Scientist: What is the starting design, and how does it sit on its target?

Colleague: It is an 85-residue minibinder against a Vibrio protein annotated as a bacteriophage T5 Orf172 DNA-binding domain-containing protein, possibly just one domain of it. All structures and binding effects here come from a model, with nothing measured in an assay.

Scientist: The target sequence is MTKESKAEGCIYIILNGTNPNEIKIGLTVDPPQRLKSLFSTSVPAPFIPKKIWYVDDMREAEKIAHCYMDGHRINKKREFFFLVTPSMSHQWAKPDSEMCGFDSADFYIDQYAEVIEEHWSSNGINFKRINVASCFKSKWNN

The starting binder is GKEKRRKIKERVFALFLVIAAQYEKITKISKKGVIDEILEKKMKSLKKKFKKVMKSGDEKDLKEFLKAKKELSKILYKLLKKIRK

Predicted complex (target, then binder):
């Protein structure tokens, strides 16, 4: 069985709009089409795009990101992850409840994205952040 | 100030969460030989530094945590890659 060839593409992180503790990490060659497809499935939970990167090997880049976040995986069969796992919030309760109540999913996503990029660099993946608004301009503005 | 200490604690909390979850996953799905005495010592040391930041929120403790976290993060990531889920 031959190894998969490299394929340029994008890695994305999207946030569940009805559960701010849930993200999906996936790949696509067409971010606008992919995000449009996610919204058009008649699912009542809209996804909010948070990060998008161009990468020179999208399958390996996705595997690396999933490996990093694997301890947060919600279901072994799905590409969804907790930002804060239920077991970790019980075990490692913050000493300051106001800090635990800080609700910015963006903060957690930023921290995890930075480490994912470090792993990509260490594994020879070339990447570039894409402006999320630029990906949606032609699809979301009337 | 008070806001700077809070941001330091929040950063350390987020970074520690991922490492703790990685460590827990490795211990649950791996044979006992994967977690050796050295790795256990490094994890215990990181937990102490985490708790110290959660109390103080000062920059000295943050730097010590980040140094220990960087070293342990490389080890845990390498082990997770070997497991391949």
């Amino acid at each position: 069985m031959t190894k998969e060839s490299k394929a340029e593409g994008c890695i994305y992180i999207i946030l569940n709009g009805t559960n701010p503790n849930e993200i999906k990490i996936g790949l696509t060659v067409d971010p606008p089409q992919r995000l449009k497809s996610l919204f058009s499935t008649s699912v009542p939970a809209p996804f909010i795009p948070k990060k998008i990167w161009y990468v020179d090997d999208m399958r390996e880049a996705e595997k690396i990101a999933h490996c990093y976040m694997d301890g947060h995986r919600i279901n072994k069969k799905r590409e969804f992850f907790f930002l804060v796992t239920p077991s970790m919030s019980h075990q490692w309760a913050k000493p300051d409840s106001e800090m635990c109540g800080f609700d910015s999913a963006d903060f957690y996503i930023d921290q995890y994205a930075e480490v994912i990029e470090e792993h990509w660099s260490s594994n020879g993946i070339n990447f570039k952040r894409i402006n999320v608004a630029s990906c949606f301009k032609s699809k979301w503005n009337n | 100030g008070k806001e700077k200490r809070r941001k330091i604690k929040e950063r350390v909390f987020a970074l520690f969460l991922v490492i703790a979850a990685q460590y827990e996953k490795i211990t649950k799905i791996s044979k006992k030989g994967v977690i050796d005495e050295i790795l256990e010592k490094k994890m215990k040391s990181l937990k102490k530094k985490f708790k110290k930041v959660m109390k103080s929120g000062d920059e000295k403790d943050l730097k010590e945590f980040l140094k220990a976290k960087k070293e342990l993060s490389k080890i845990l990531y390498k082990l997770l890659k070997k497991i391949r889920k």

Which parts meet?

Colleague: The binder's first helix does most of the touching. It runs from the target's M99 and F107, past Y108, M88 and W92, to Y68 and H72, and the binder's K25 forms a salt bridge with the target's D70. The second helix rests against the target's W92 and P95, while the third lays Y77 on the target's I64, C67 and H119. Each trial makes a mutation in the running best and is compared with it.

Scientist: In what direction, if any, would E10M move predicted binding?

Colleague: Upward, and E10M becomes the running best. This first-helix position lies against the target's M99 and F107 both before and after. Those side chains are nonpolar, so methionine probably suits them better than a charged glutamate, which prefers to stay in water.

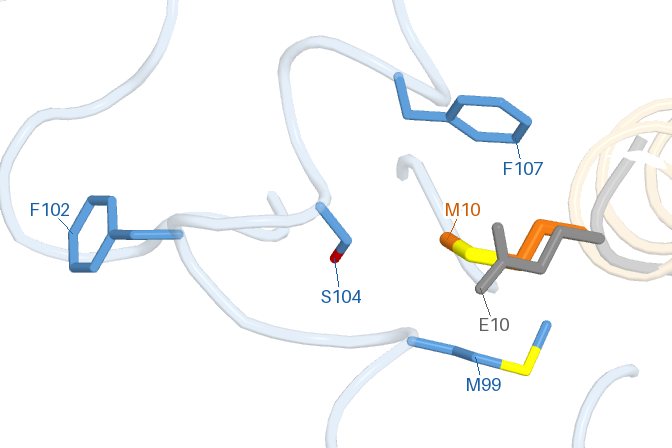
E10M beside the target's M99 and F107, with the old side chain gray, the new one orange and target residues blue. Dashes in these pictures mark polar contacts in a single prediction; some don't hold up in repeat predictions, and the text doesn't count them.

Scientist: Does modelled binding survive R11K intact?

Colleague: Yes, it is about the same, so the running best stands. The arginine, on the first helix, leans on the target's Q111 and hydrogen-bonds to it. Lysine keeps the contact without the hydrogen bond, which suggests another long, positive side chain can do the job.

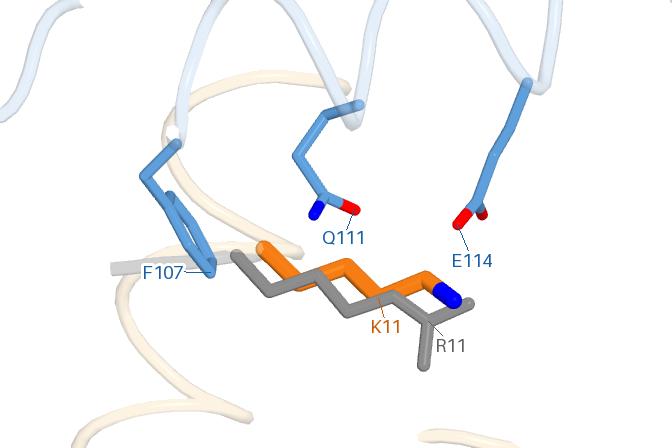
R11K with the target's F107, Q111 and E114.

Scientist: What is the expected affinity change for the A14K variant?

Colleague: A large decrease. The first-helix alanine nestles against the target's Y108 and Q111. With lysine, the model cannot place the binder reliably, so new contacts are unknown. A long, charged side chain probably has no room there.

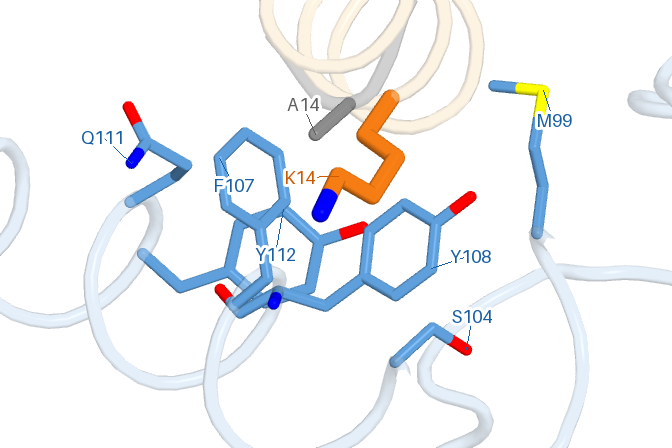
A14K laid onto the earlier design's pose, near the target's F107, Y108, Q111 and Y112.

Scientist: Which direction does predicted binding move with M10L?

Colleague: Nowhere; it stays flat, and methionine remains. Leucine keeps the target's F107 but trades M99 for D103, while the binder's F13 picks up the target's K94. Nonpolar character seems to matter more here than exact shape.

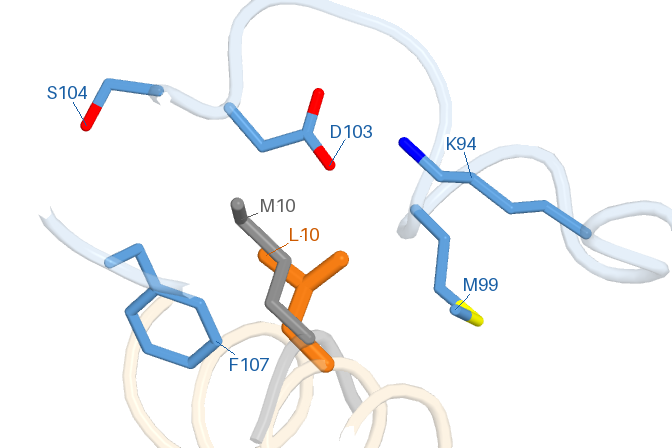
M10L with the target's M99, D103 and F107.

Scientist: True or false: K81E would boost the binder's computed affinity.

Colleague: False; it stays level. The third-helix lysine hydrogen-bonds to the target's N123. Glutamate loses that bond and sits near the target's E60, a like charge. That sounds unfavorable, but the position appears to contribute little.

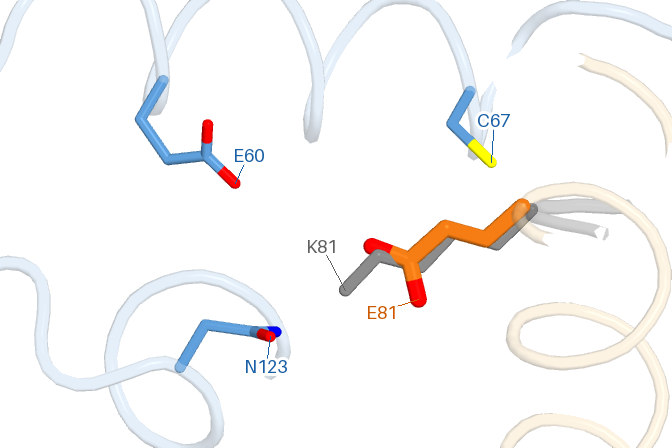
K81E with the target's E60, C67 and N123.

Scientist: Is predicted binding preserved in the F13W variant?

Colleague: Preserved and greatly improved, making E10M+F13W the running best. The first-helix phenylalanine touches the target's P95 and Y108. Tryptophan keeps both, reaches V84, S89, A93 and K94, and hydrogen-bonds to the backbone of W92 and A93.

Scientist: What does tryptophan offer that phenylalanine cannot?

Colleague: A larger ring system and an NH donor, which plausibly fill the space beside this loop and satisfy its backbone. The surroundings adjust too. The binder's K9 gains the target's P95, and M10 gains K94 and D96, although the binder's A14 and L17 lose the target's Q111 and V84, respectively.

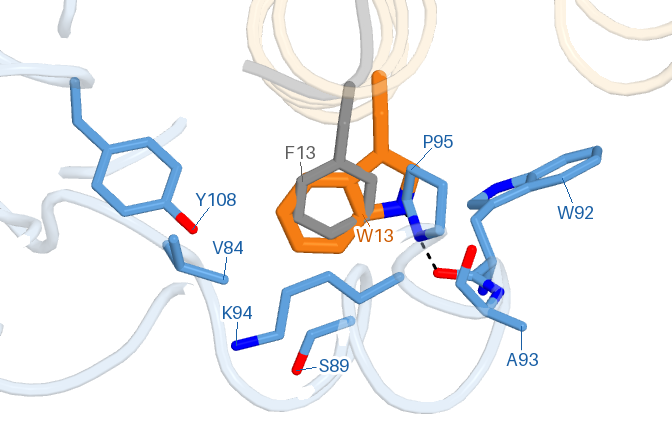
F13W with the target's V84, S89, W92, A93, K94, P95 and Y108.

Scientist: In what direction, if any, would V18A move modelled binding?

Colleague: Sharply downward. The first-helix valine fits against the target's Y68, H72 and Y112, whereas alanine reaches only Y112. The binder's K25 also loses its hydrogen bond to the backbone of the target's D70. Trimming the valine likely leaves a gap among those rings.

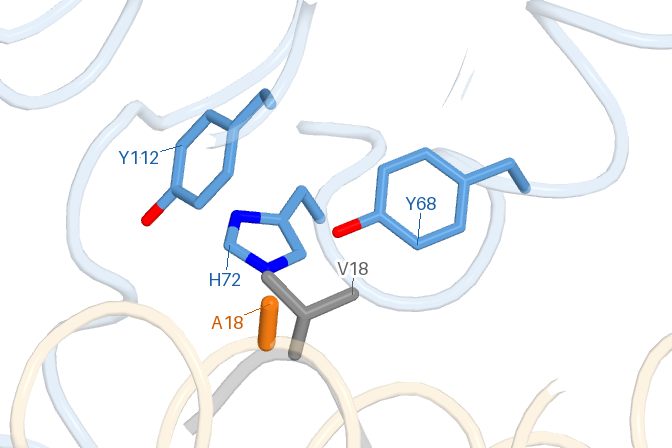
V18A with the target's Y68, H72 and Y112.

Scientist: Does predicted binding survive R11L intact?

Colleague: No, it weakens greatly. In the current running best, the arginine forms a salt bridge with the target's E114 as well as its hydrogen bond to Q111. The leucine variant has no trustworthy placement on the target. Leucine can make neither polar interaction, which may be why it fails where lysine was tolerated.

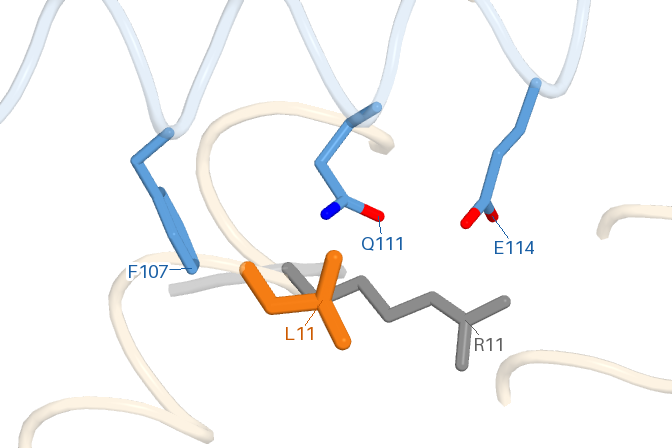
R11L with the target's F107, Q111 and E114.

Scientist: What is the expected affinity change for A14Y?

Colleague: A large decrease. Alanine sits against the target's Y108, and with tyrosine the model again finds no dependable binding arrangement. Since a charged chain and an aromatic ring both fare badly, size is the likeliest shared problem.

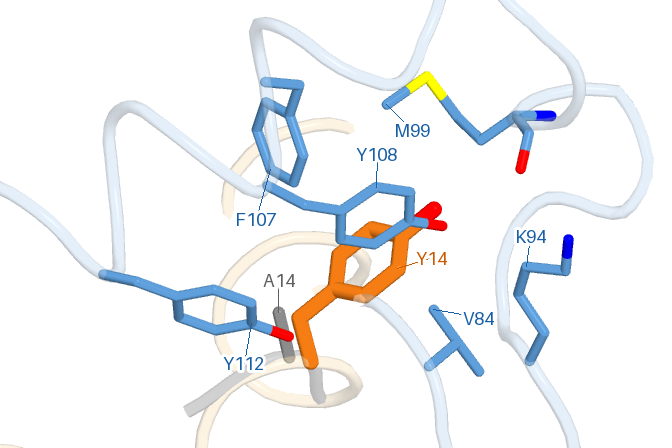
A14Y laid onto the earlier design's pose, near the target's F107, Y108 and Y112.

Scientist: Which direction does computed binding move with K81H?

Colleague: It stays flat. In this running best, the lysine forms a salt bridge with the target's E60. Histidine only grazes E60 and C67, so that bridge appears dispensable.

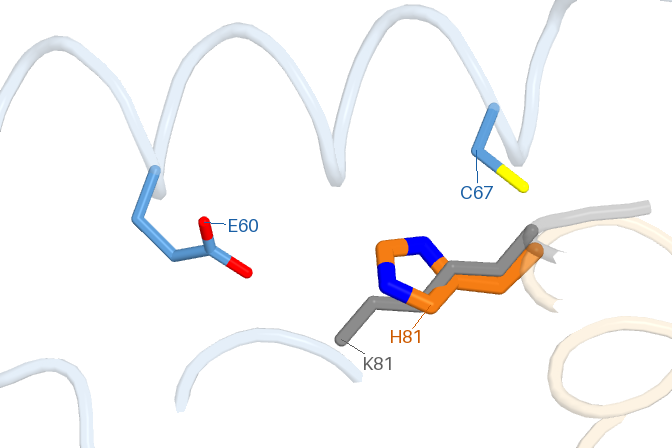
K81H with the target's E60 and C67.

Scientist: True or false: R84K would raise predicted affinity.

Colleague: False; it stays level. Near the end of the third helix, either residue forms a salt bridge with the target's D70 while lying near the positive R73. The swap preserves both the attraction and the repulsion, consistent with little change.

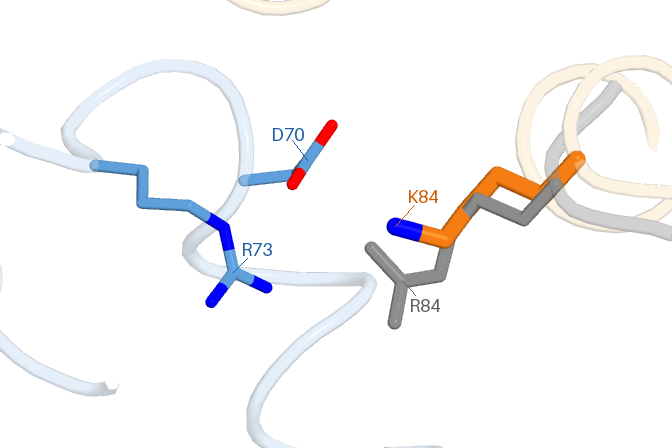
R84K with the target's D70 and R73.

Scientist: Is modelled binding preserved in the A20N variant?

Colleague: No, it's reduced. Both residues only brush the target's M88 and W92 from the first helix. Farther along, the binder's E24 loses the target's M88, and its Q22 and K25 lose backbone hydrogen bonds to the target's Y68 and D70. Asparagine is larger, more polar and less helix-friendly than alanine, so it may unsettle this stretch.

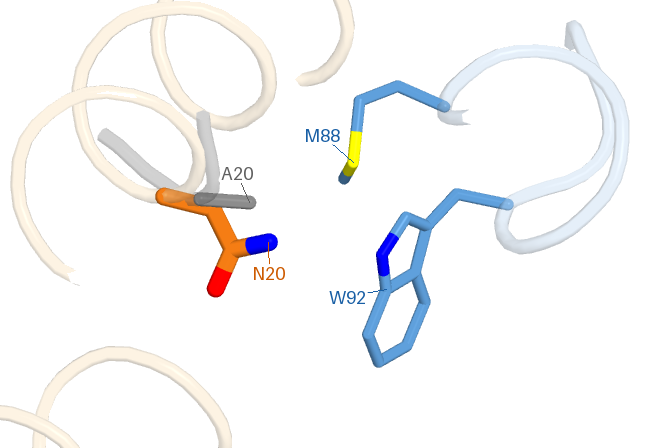
A20N with the target's M88 and W92.

Scientist: In what direction, if any, would K74E move predicted binding?

Colleague: No direction; it stays put. The third-helix lysine just skims the target's S122, and glutamate skims S122 and H119. Such light contact probably explains why even reversing the charge matters so little.

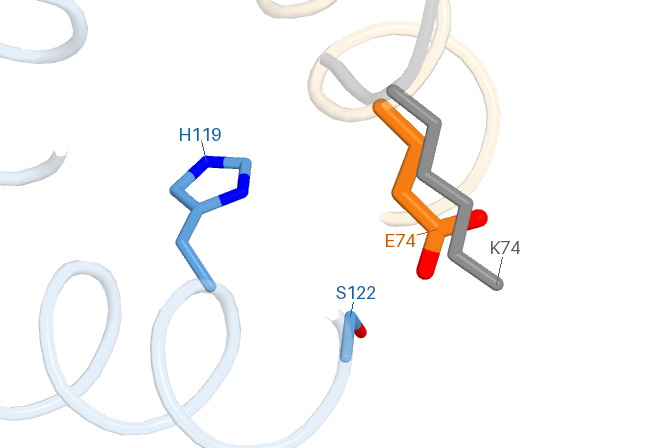
K74E with the target's H119 and S122.

Scientist: Does computed binding survive L15E intact?

Colleague: No, it falls steeply. The first-helix leucine lightly touches the target's Y68, Q111 and V115, and glutamate retains only a faint contact with Q111. The binder's R11 also loses its hydrogen bond to the target's Q111 and its bridge to E114, and M10 loses the target's Y108. A negative charge may be unwelcome on this partly nonpolar surface, or may draw the arginine away. Light contact evidently doesn't guarantee that a position is free to change.

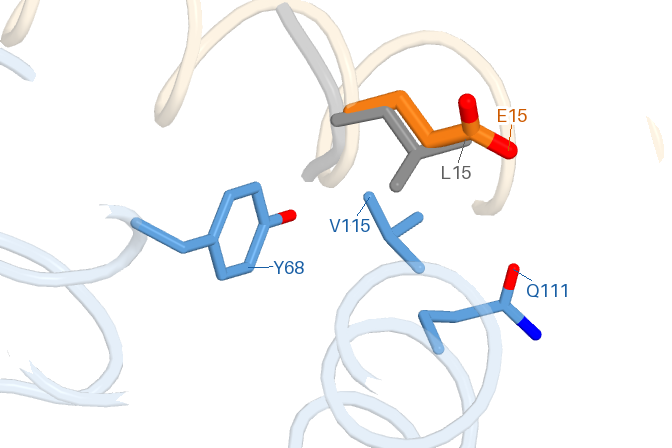
L15E with the target's Y68, Q111 and V115.

Scientist: What is the expected affinity change for R11H?

Colleague: A large decrease. Histidine still touches and hydrogen-bonds to the target's Q111, but the salt bridge to E114 is gone. Together with lysine and leucine, this suggests that length and positive charge matter more than the hydrogen bond. One caution is that lysine was tried before F13W, and showed no such bridge itself.

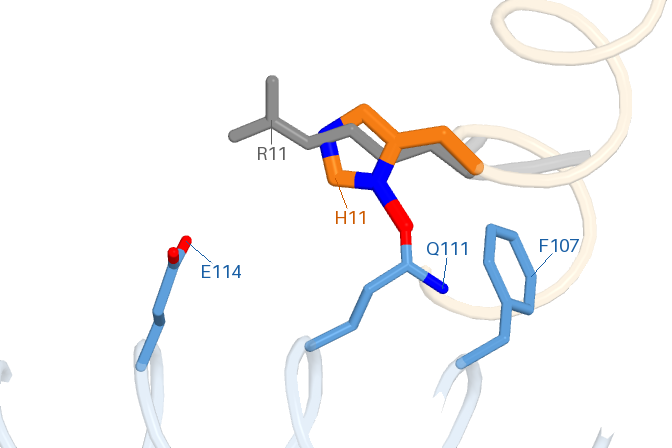
R11H with the target's F107, Q111 and E114.

Scientist: Which direction does predicted binding move with F16M?

Colleague: Far downward. Both first-helix residues contact the target's W92, and the binder's A20 and M43 now join in. However, the binder's M10, W13 and K25 lose, respectively, contact with the target's K94, contact with A93 and the backbone hydrogen bond to D70. The contacts alone don't explain so large a drop, though a rigid ring may support W92 better than a flexible chain.

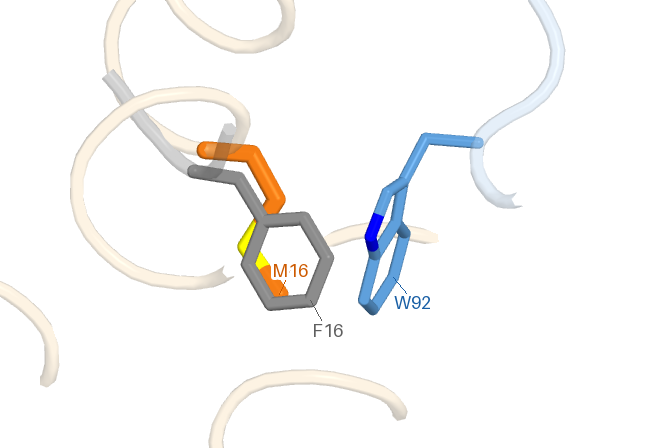
F16M with the target's W92.

Scientist: True or false: K81A would boost modelled affinity.

Colleague: False; it stays level. Alanine gives up the salt bridge to the target's E60 and scarcely reaches C67. With glutamate, histidine and alanine all tolerated, this position seems to need no particular chemistry.

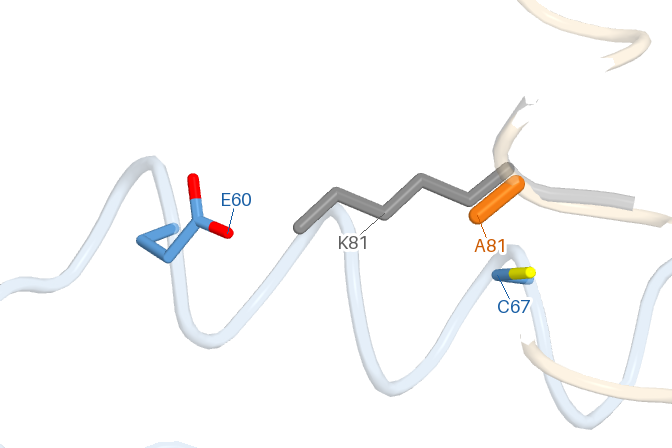
K81A with the target's E60 and C67.

Scientist: Is predicted binding preserved in the F50L variant?

Colleague: No, it's greatly reduced. The phenylalanine reaches from the second helix to the target's W92, while leucine makes no lasting contact with the target. The first helix gains some contacts, but its R6, K9 and M10 lose the target's D96, P95 and K94, respectively. The ring probably helps hold that loop against the binder.

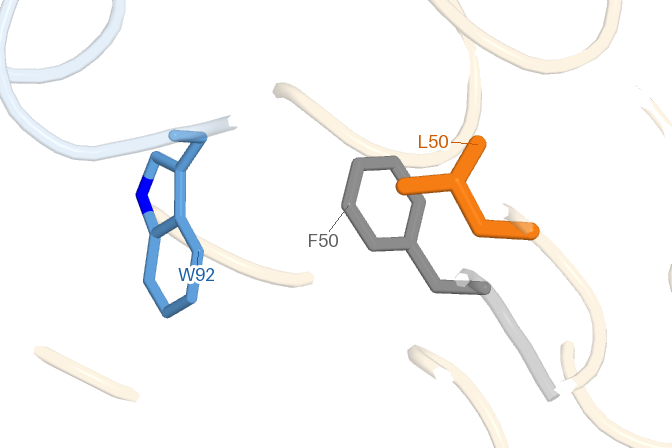
F50L with the target's W92.

Scientist: In what direction, if any, would L17F move computed binding?

Colleague: Steeply downward. The first-helix leucine rests on the target's M88 and W92, and phenylalanine keeps both and adds Q91. But the binder's W13 loses its hydrogen bond to the backbone of the target's W92, and M10 loses the target's K94 and D96. The larger ring likely crowds the neighboring tryptophan, costing more than the added contact returns.

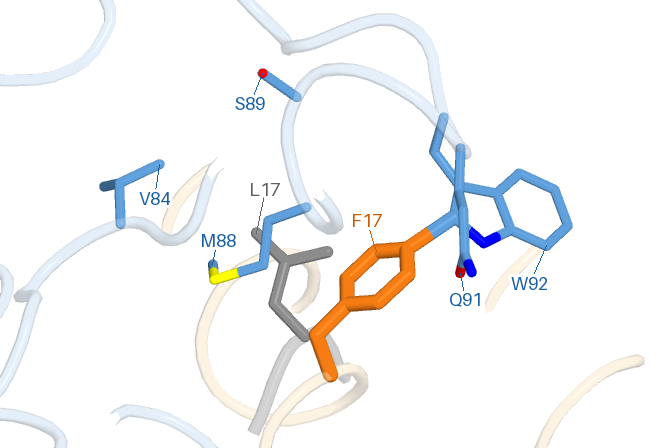
L17F with the target's M88, Q91 and W92.

Scientist: Which design is best overall?

Colleague: E10M+F13W, which is predicted to bind far better than the start and has a confidently modelled interface. Its sequence is GKEKRRKIKMRVWALFLVIAAQYEKITKISKKGVIDEILEKKMKSLKKKFKKVMKSGDEKDLKEFLKAKKELSKILYKLLKKIRK

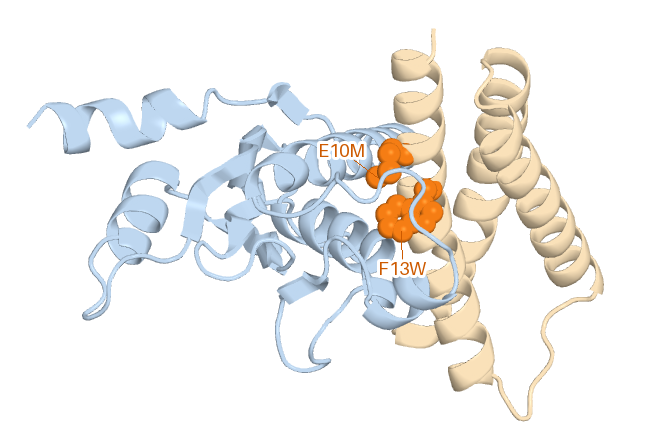
The whole final complex, with the target pale blue, the binder pale orange and the side chains that differ from the start as orange spheres.

Scientist: So what does this target want from a binder?

Colleague: The predictions favor a closely fitted first helix. Binder position 13 does best with tryptophan, which packs beside the target's W92 to P95 loop and hydrogen-bonds to its backbone. Position 10 prefers a nonpolar residue, methionine or leucine, against the target's F107. Phenylalanines at binder positions 16 and 50 meet the target's W92, and nonaromatic replacements fare badly at both.

Size matters in both directions. The predictions favor alanine at binder positions 14 and 20, leucine at 15 and 17, and valine at 18. Position 11 appears to need a long, positive side chain facing the target's Q111 and E114.

Scientist: And what should a designer avoid?

Colleague: Going by the predictions, avoid bulk at binder positions 14 and 17, shrinking 18, a negative charge at 15, asparagine at 20, and leucine or histidine at 11. On the third helix, positions 74 and 81 accept quite different chemistry and 84 accepts lysine, but none of those mutations brings a predicted gain. The predicted gains come from matching side chains to the target's nonpolar surface and loop backbone around binder positions 10 and 13.